Substitutions in a nanobody against ribosomal protein uL22c

The target was the eukaryotic large ribosomal subunit protein uL22c.

Target sequence: MEQKKPLESSASIKYVRISPFKVRRILNQIKGRSAKEALMILKFMPYKPSTLIFKLLKSAVSNSIKNYDEDANVLRVLEARADAGPILKRLCPHAQGRGFPIKKRTCHITIKLSIL

Starting nanobody, numbered sequentially rather than by an antibody scheme: EVQLVESGGGVVQPGGSLRLSCAASGFTISDYNMYWYRQAAGIERELIASILTDGKKIYVKSVKGRFTISRDNSENTMYLQMNSLRAEDTGLYYCAKPRGNPEDILRNLENYILYWGQGTLVTVSS

All structures and binding outcomes described here came from computational prediction, and none was measured.

With R99T/I113Q, predicted binding improved greatly over the starting nanobody. Both substitutions lay in CDR3. Neither arginine nor threonine at 99 held a steady target contact, and glutamine at 113 gave up the packing of isoleucine against target Q3. Elsewhere, binder L47 gained contact with target L7 and a backbone hydrogen bond to Y68, while binder N33 lost its bond to target L116. The substituted residues' own contacts did not explain the gain, and neither could be credited alone. This mutant became the template.

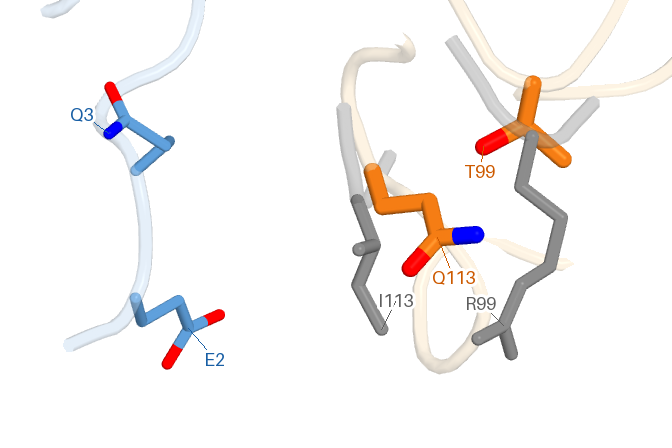
I113Q and R99T with target E2 and Q3, showing old side chains in gray, new ones in orange and target residues in blue. Dashes in these pictures mark polar contacts in a single prediction; the text counts only contacts that most of the models share.

The predicted effect of D104E on binding, judged against the template, was an improvement. This CDR3 side chain kept its charge and grew by one methylene, with no lasting target contact in either form, so the benefit was presumably indirect. Binder N33 and Y37 gained hydrogen bonds to the target backbone at L116 and K4, respectively, and binder K61 formed a salt bridge with target D69, although some packing was lost. The template now carried R99T/D104E/I113Q.

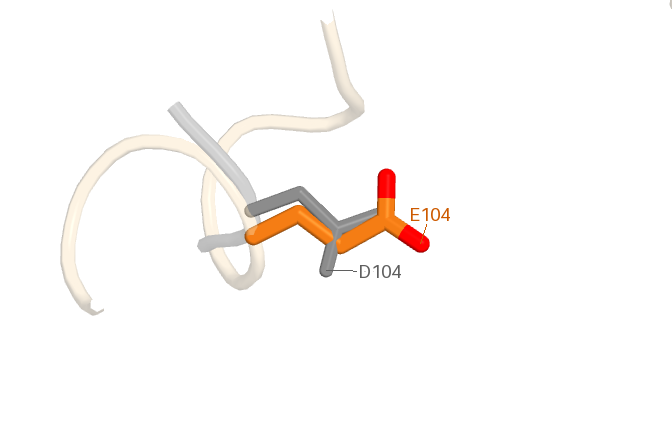
D104E, with no target residue near enough to be drawn.

In silico, the N33Y/Y112W mutant's affinity declined sharply relative to the template. N33 in CDR1 had hydrogen-bonded to the backbone of target L116. Y112 in CDR3 had bonded to the backbone of target I115 while lying against K5, L78, I115 and L116. The mutant could not be placed reliably on the target. Larger rings may have crowded the target's C-terminus, but no dependable structure was available to check this.

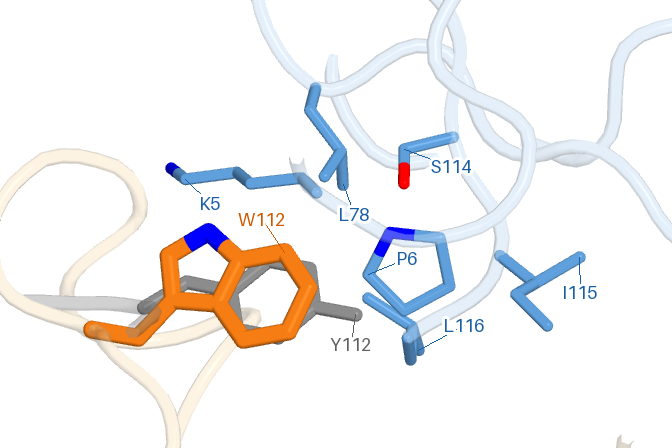
Y112W with target K5, P6, L78 and S114 to L116.

All told, the N33E/P102T mutant was predicted to bind far more weakly than the template. Both original residues had met target L116, N33 through a hydrogen bond and P102 in CDR3 through packing. The substitutions brought in a negative charge and removed proline's constraint on the loop. No trustworthy binding pose emerged, leaving their separate effects unknown.

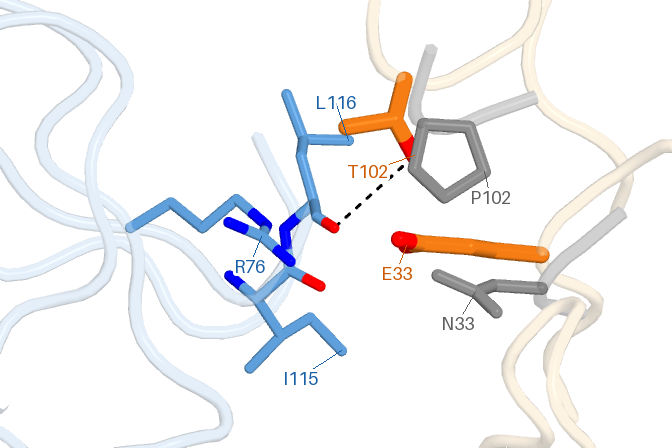
N33E and P102T with target R76, I115 and L116.

Mutant N33P/Y112F was annotated as strongly affinity-lowering in the prediction. Proline at 33, unable to donate a hydrogen bond, only grazed target L116. Phenylalanine at 112 lay against target L78 and S114 but had no hydroxyl to offer the I115 backbone. Binder Y35 also moved its hydrogen bond from target L116 to I115, suggesting a changed hold on the end of the target chain.

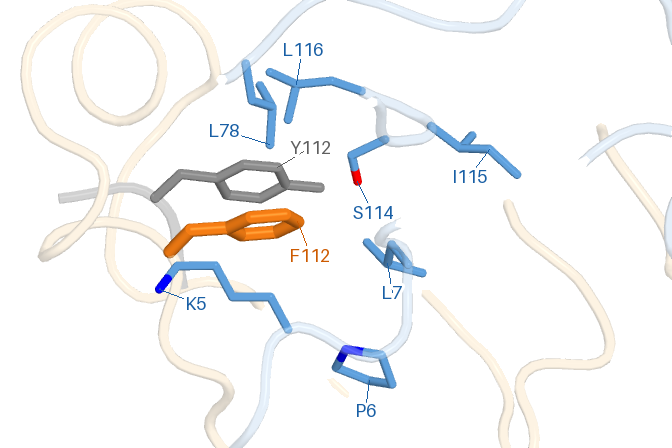
Y112F with target K5 to L7, L78 and S114 to L116.

With Y35A/L106I, modelled binding fell far below that of the template. Y35 in CDR1 had rested against target P6 and I115 and hydrogen-bonded to the L116 backbone, and alanine kept none of this. In CDR3, isoleucine at 106 retained leucine's contact with target L116 but lost G32. Removal of the aromatic ring seemed the larger disruption, though this pair could not establish that.

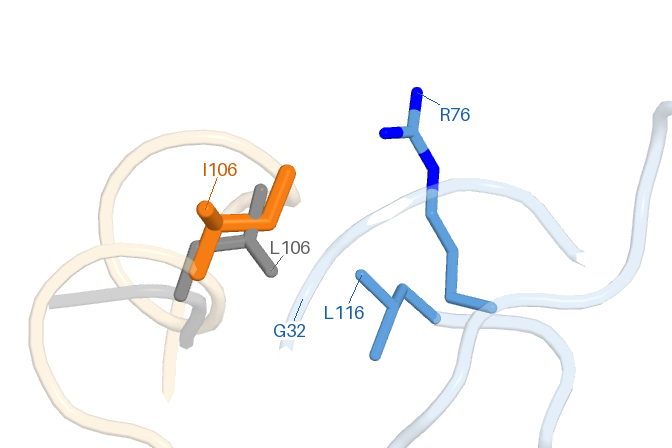
L106I with target G32, R76 and L116.

The computed effect of P102L/Y112F on binding, judged against the template, was a large reduction. Leucine at 102 still touched target L116 and also reached R76. Phenylalanine at 112 met target P6, L78 and L116 but no longer engaged K5 or I115. Binder Y35 and Y37 lost their hydrogen bonds to the target backbone, which may have outweighed the added packing.

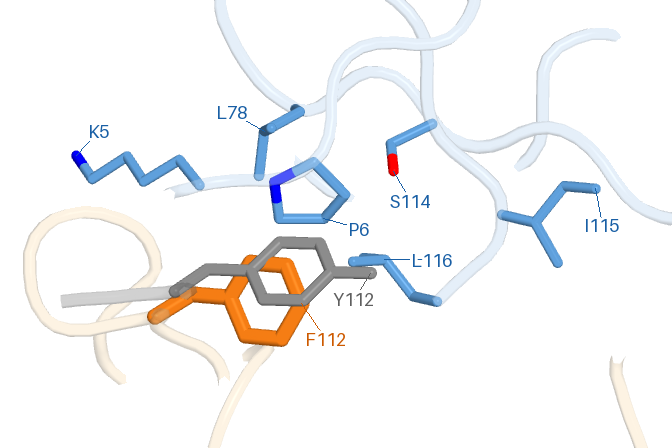
Y112F with target K5, P6, L78 and S114 to L116.

In silico, the affinity of P102V/Y112F dropped steeply relative to the template. Valine preserved the contact with target L116, and phenylalanine sat against K5, P6 and L116, without L78 or the bond to I115. The salt bridge between binder K61 and target D69 also disappeared. Keeping a small hydrophobic residue at 102 was evidently insufficient in this pairing.

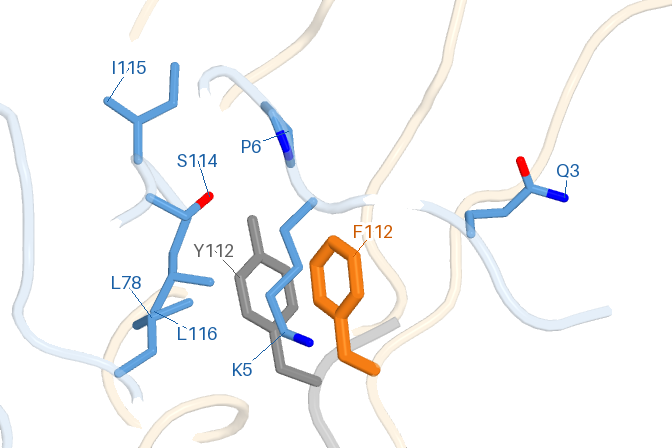
Y112F with target Q3, K5, P6, L78 and S114 to L116.

All told, the single mutant N33P was expected to bind much more weakly than the template. Proline held no steady target contact in place of asparagine's hydrogen bond to L116. Nearby, binder Y35 left target P6 and again switched its bond from L116 to I115. N33P was thus sufficient for a large loss without Y112F, plausibly through the missing amide, a strained CDR1 backbone or both.

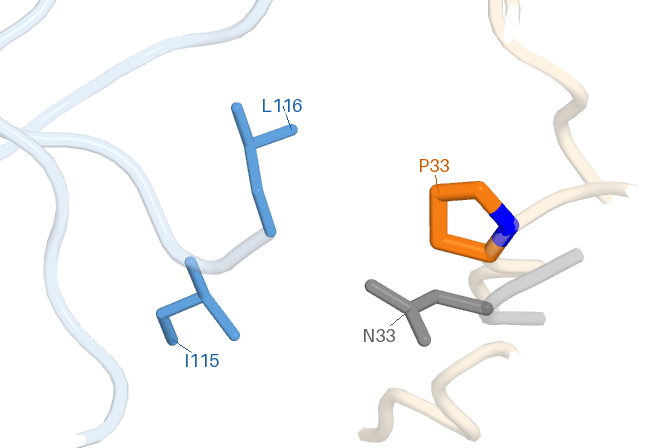
N33P with target I115 and L116.

Mutant I58D was predicted to be strongly affinity-lowering. In the template, this CDR2 isoleucine lay against target Y68, E70 and V74. Aspartate instead touched target A72 and N73, hydrogen-bonding to N73 and to the backbone of N73 and V74. The nanobody shifted, and its Y35 and L47 lost target P6. A carboxylate probably suited the original patch poorly, since that surface was partly hydrophobic and partly acidic, and the new hydrogen bonds did not compensate.

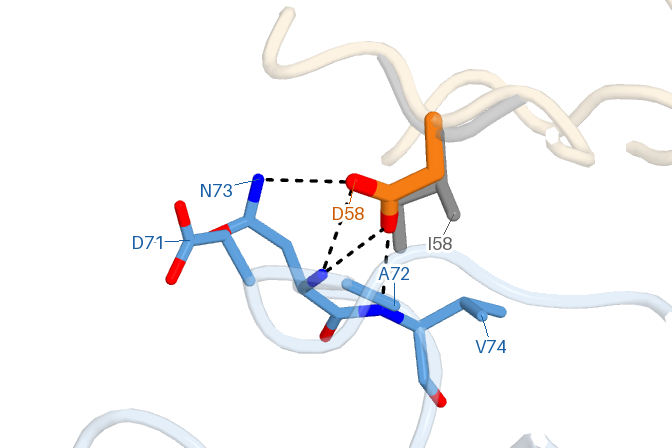
I58D with target D71 to V74, the old binder superimposed on the new pose.

With Y35N, predicted binding weakened greatly against the template. Asparagine could donate a hydrogen bond in principle, but it kept none of tyrosine's contacts with target P6, I115 and L116. Binder L47 also lost its contact with target P6. This single substitution suggested that polarity alone was inadequate at 35, and that the reach and surface of the ring mattered.

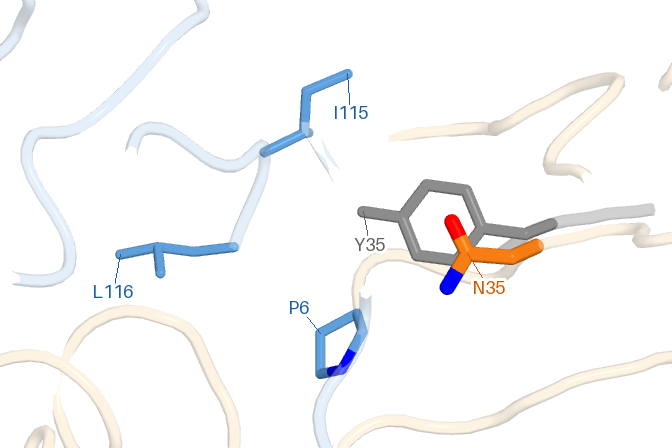
Y35N with target P6, I115 and L116.

The modelled effect of L109Y/Y112F on binding, judged against the template, was roughly neutral. L109 in CDR3 had touched target K31 and L78, whereas tyrosine met E79. Phenylalanine at 112 lost both the packing and the hydrogen bond at target I115 but kept K5, L78 and L116. The hydroxyl at 112 therefore appeared dispensable in this combination. The template was retained.

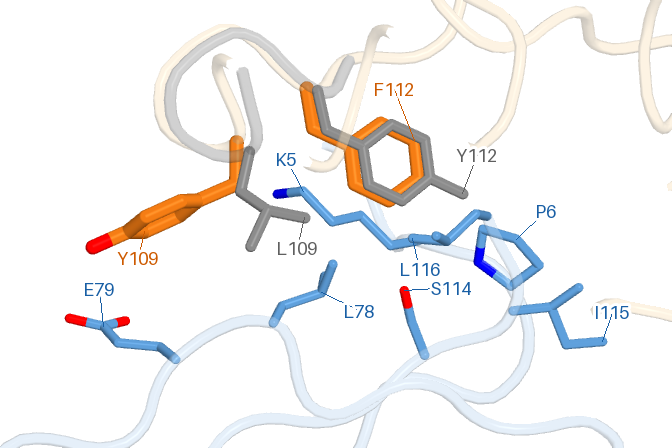
Y112F and L109Y with target K5, P6, L78, E79 and S114 to L116.

In silico, the P102M mutant's affinity declined markedly relative to the template. Methionine touched target L116 just as proline had. Elsewhere, binder K61 lost its salt bridge with target D69, and binder Y112 no longer packed against target I115. These modest changes hardly explained so large a drop. One possibility was that proline's rigid ring helped set the shape of CDR3, which flexible methionine could not do.

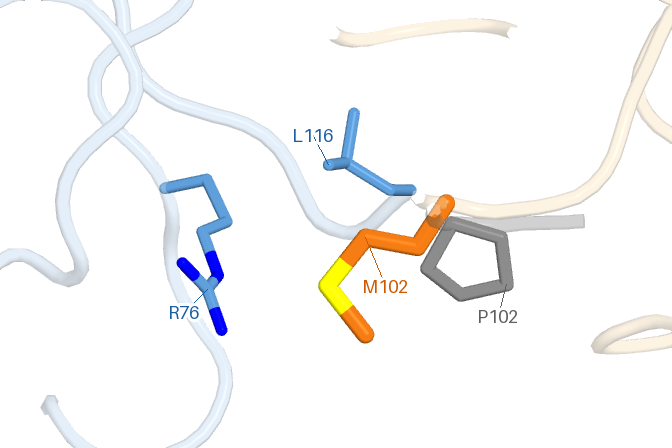
P102M with target R76 and L116.

All told, Y35L/Y112F was computed to bind far more weakly than the template. Leucine at 35 kept target P6 but lost I115 and the hydrogen bond to L116. Phenylalanine at 112 touched only target K5 and P6, and binder N33 lost its bond to target L116. Both substituted positions thus held the target's N-terminal segment while releasing its C-terminal end, a likely source of the decline.

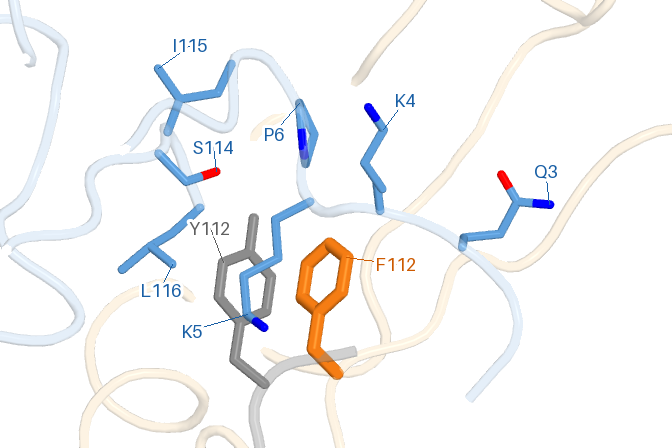
Y112F with target Q3 to P6 and S114 to L116.

Mutant N33E/Y35L was annotated computationally as strongly affinity-lowering. Both original CDR1 side chains had hydrogen-bonded to the backbone of target L116, and neither charged glutamate nor leucine could act as a donor. That offered a plausible reason, but the pose was too uncertain for any new contacts to be read.

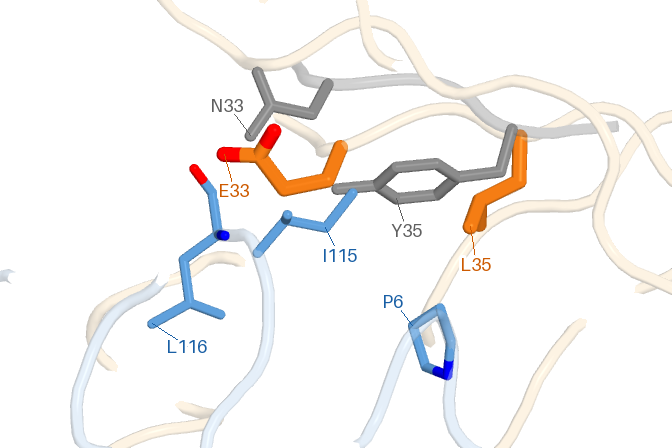
Y35L and N33E with target P6, I115 and L116.

With P102L alone, predicted binding was much weaker than the template's. Leucine again added target R76 to the L116 contact, while binder Y35 lost target P6 and moved its hydrogen bond from L116 to I115. The substitution was therefore damaging without Y112F. As with methionine, the result pointed to a need for proline's shape or rigidity over extra hydrophobic surface.

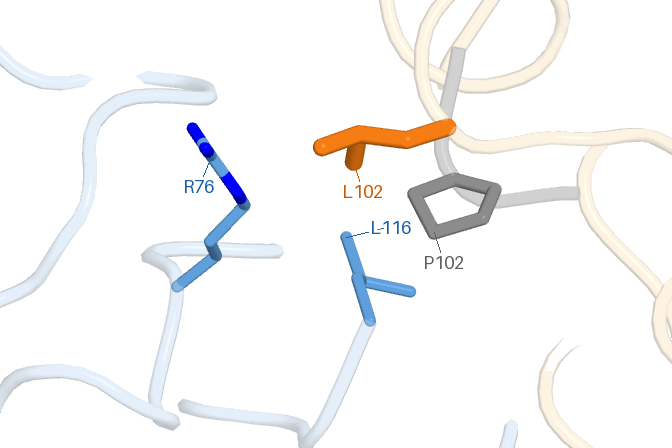
P102L with target R76 and L116.

The predicted effect of L109P/Y112F on binding, judged against the template, was about neutral. Proline at 109 lost target K31 and only brushed L78. Phenylalanine at 112 kept target K5, L78 and L116 without the bond to I115, as it had alongside L109Y. Tolerance of two such different residues suggested that the side chain at 109 contributed little. The template stayed unchanged.

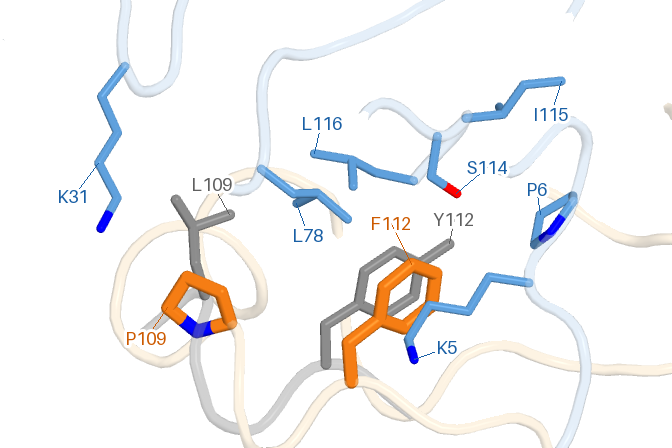
Y112F and L109P with target K5, P6, K31, L78 and S114 to L116.

The best design overall was R99T/D104E/I113Q. Its predicted binding was far better than that of the starting nanobody, and its interface was modelled with moderate confidence.

Final sequence: EVQLVESGGGVVQPGGSLRLSCAASGFTISDYNMYWYRQAAGIERELIASILTDGKKIYVKSVKGRFTISRDNSENTMYLQMNSLRAEDTGLYYCAKPTGNPEEILRNLENYQLYWGQGTLVTVSS

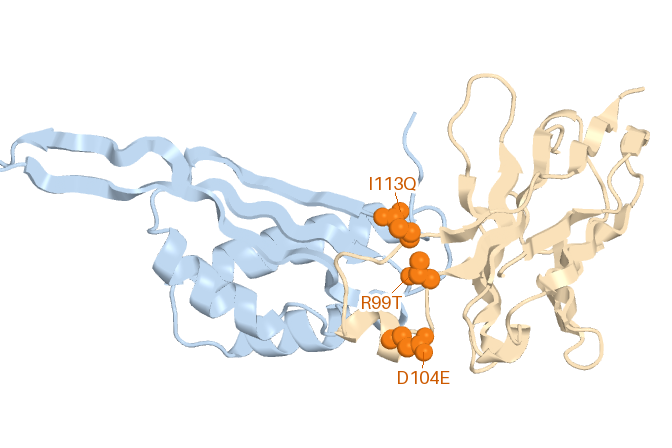
The whole final complex, with the target in pale blue, the binder in pale orange and side chains that differ from the start as orange spheres.

The predictions favored a binder that held the target's C-terminal I115 and L116 together with the nearby K5 and P6. In CDR1, this meant asparagine at 33 for a hydrogen bond to the target backbone, and tyrosine at 35 for both packing and hydrogen bonding. In CDR3, it meant proline at 102, with I105, L106 and an aromatic ring at 112 also gathered around target L116. Tyrosine was the safest choice at 112. Phenylalanine was tolerated alongside substitutions at the apparently permissive position 109, but was never tested alone. T99 and Q113 as a pair, and E104, were favored despite having no steady target contact.

At a second patch, the favored design set hydrophobic I58 against target Y68, E70 and V74. Binder L47 and V60 also met target Y68, and lysines at 56, 61 and 64 paired with the acidic target residues E70 and D69, although these positions were not varied. The predictions argued directly against proline at 33, asparagine at 35, aspartate at 58, and leucine or methionine at 102. Tyrosine or glutamate at 33, alanine or leucine at 35, threonine or valine at 102, isoleucine at 106 and tryptophan at 112 also looked best avoided, on the weaker evidence of double mutants.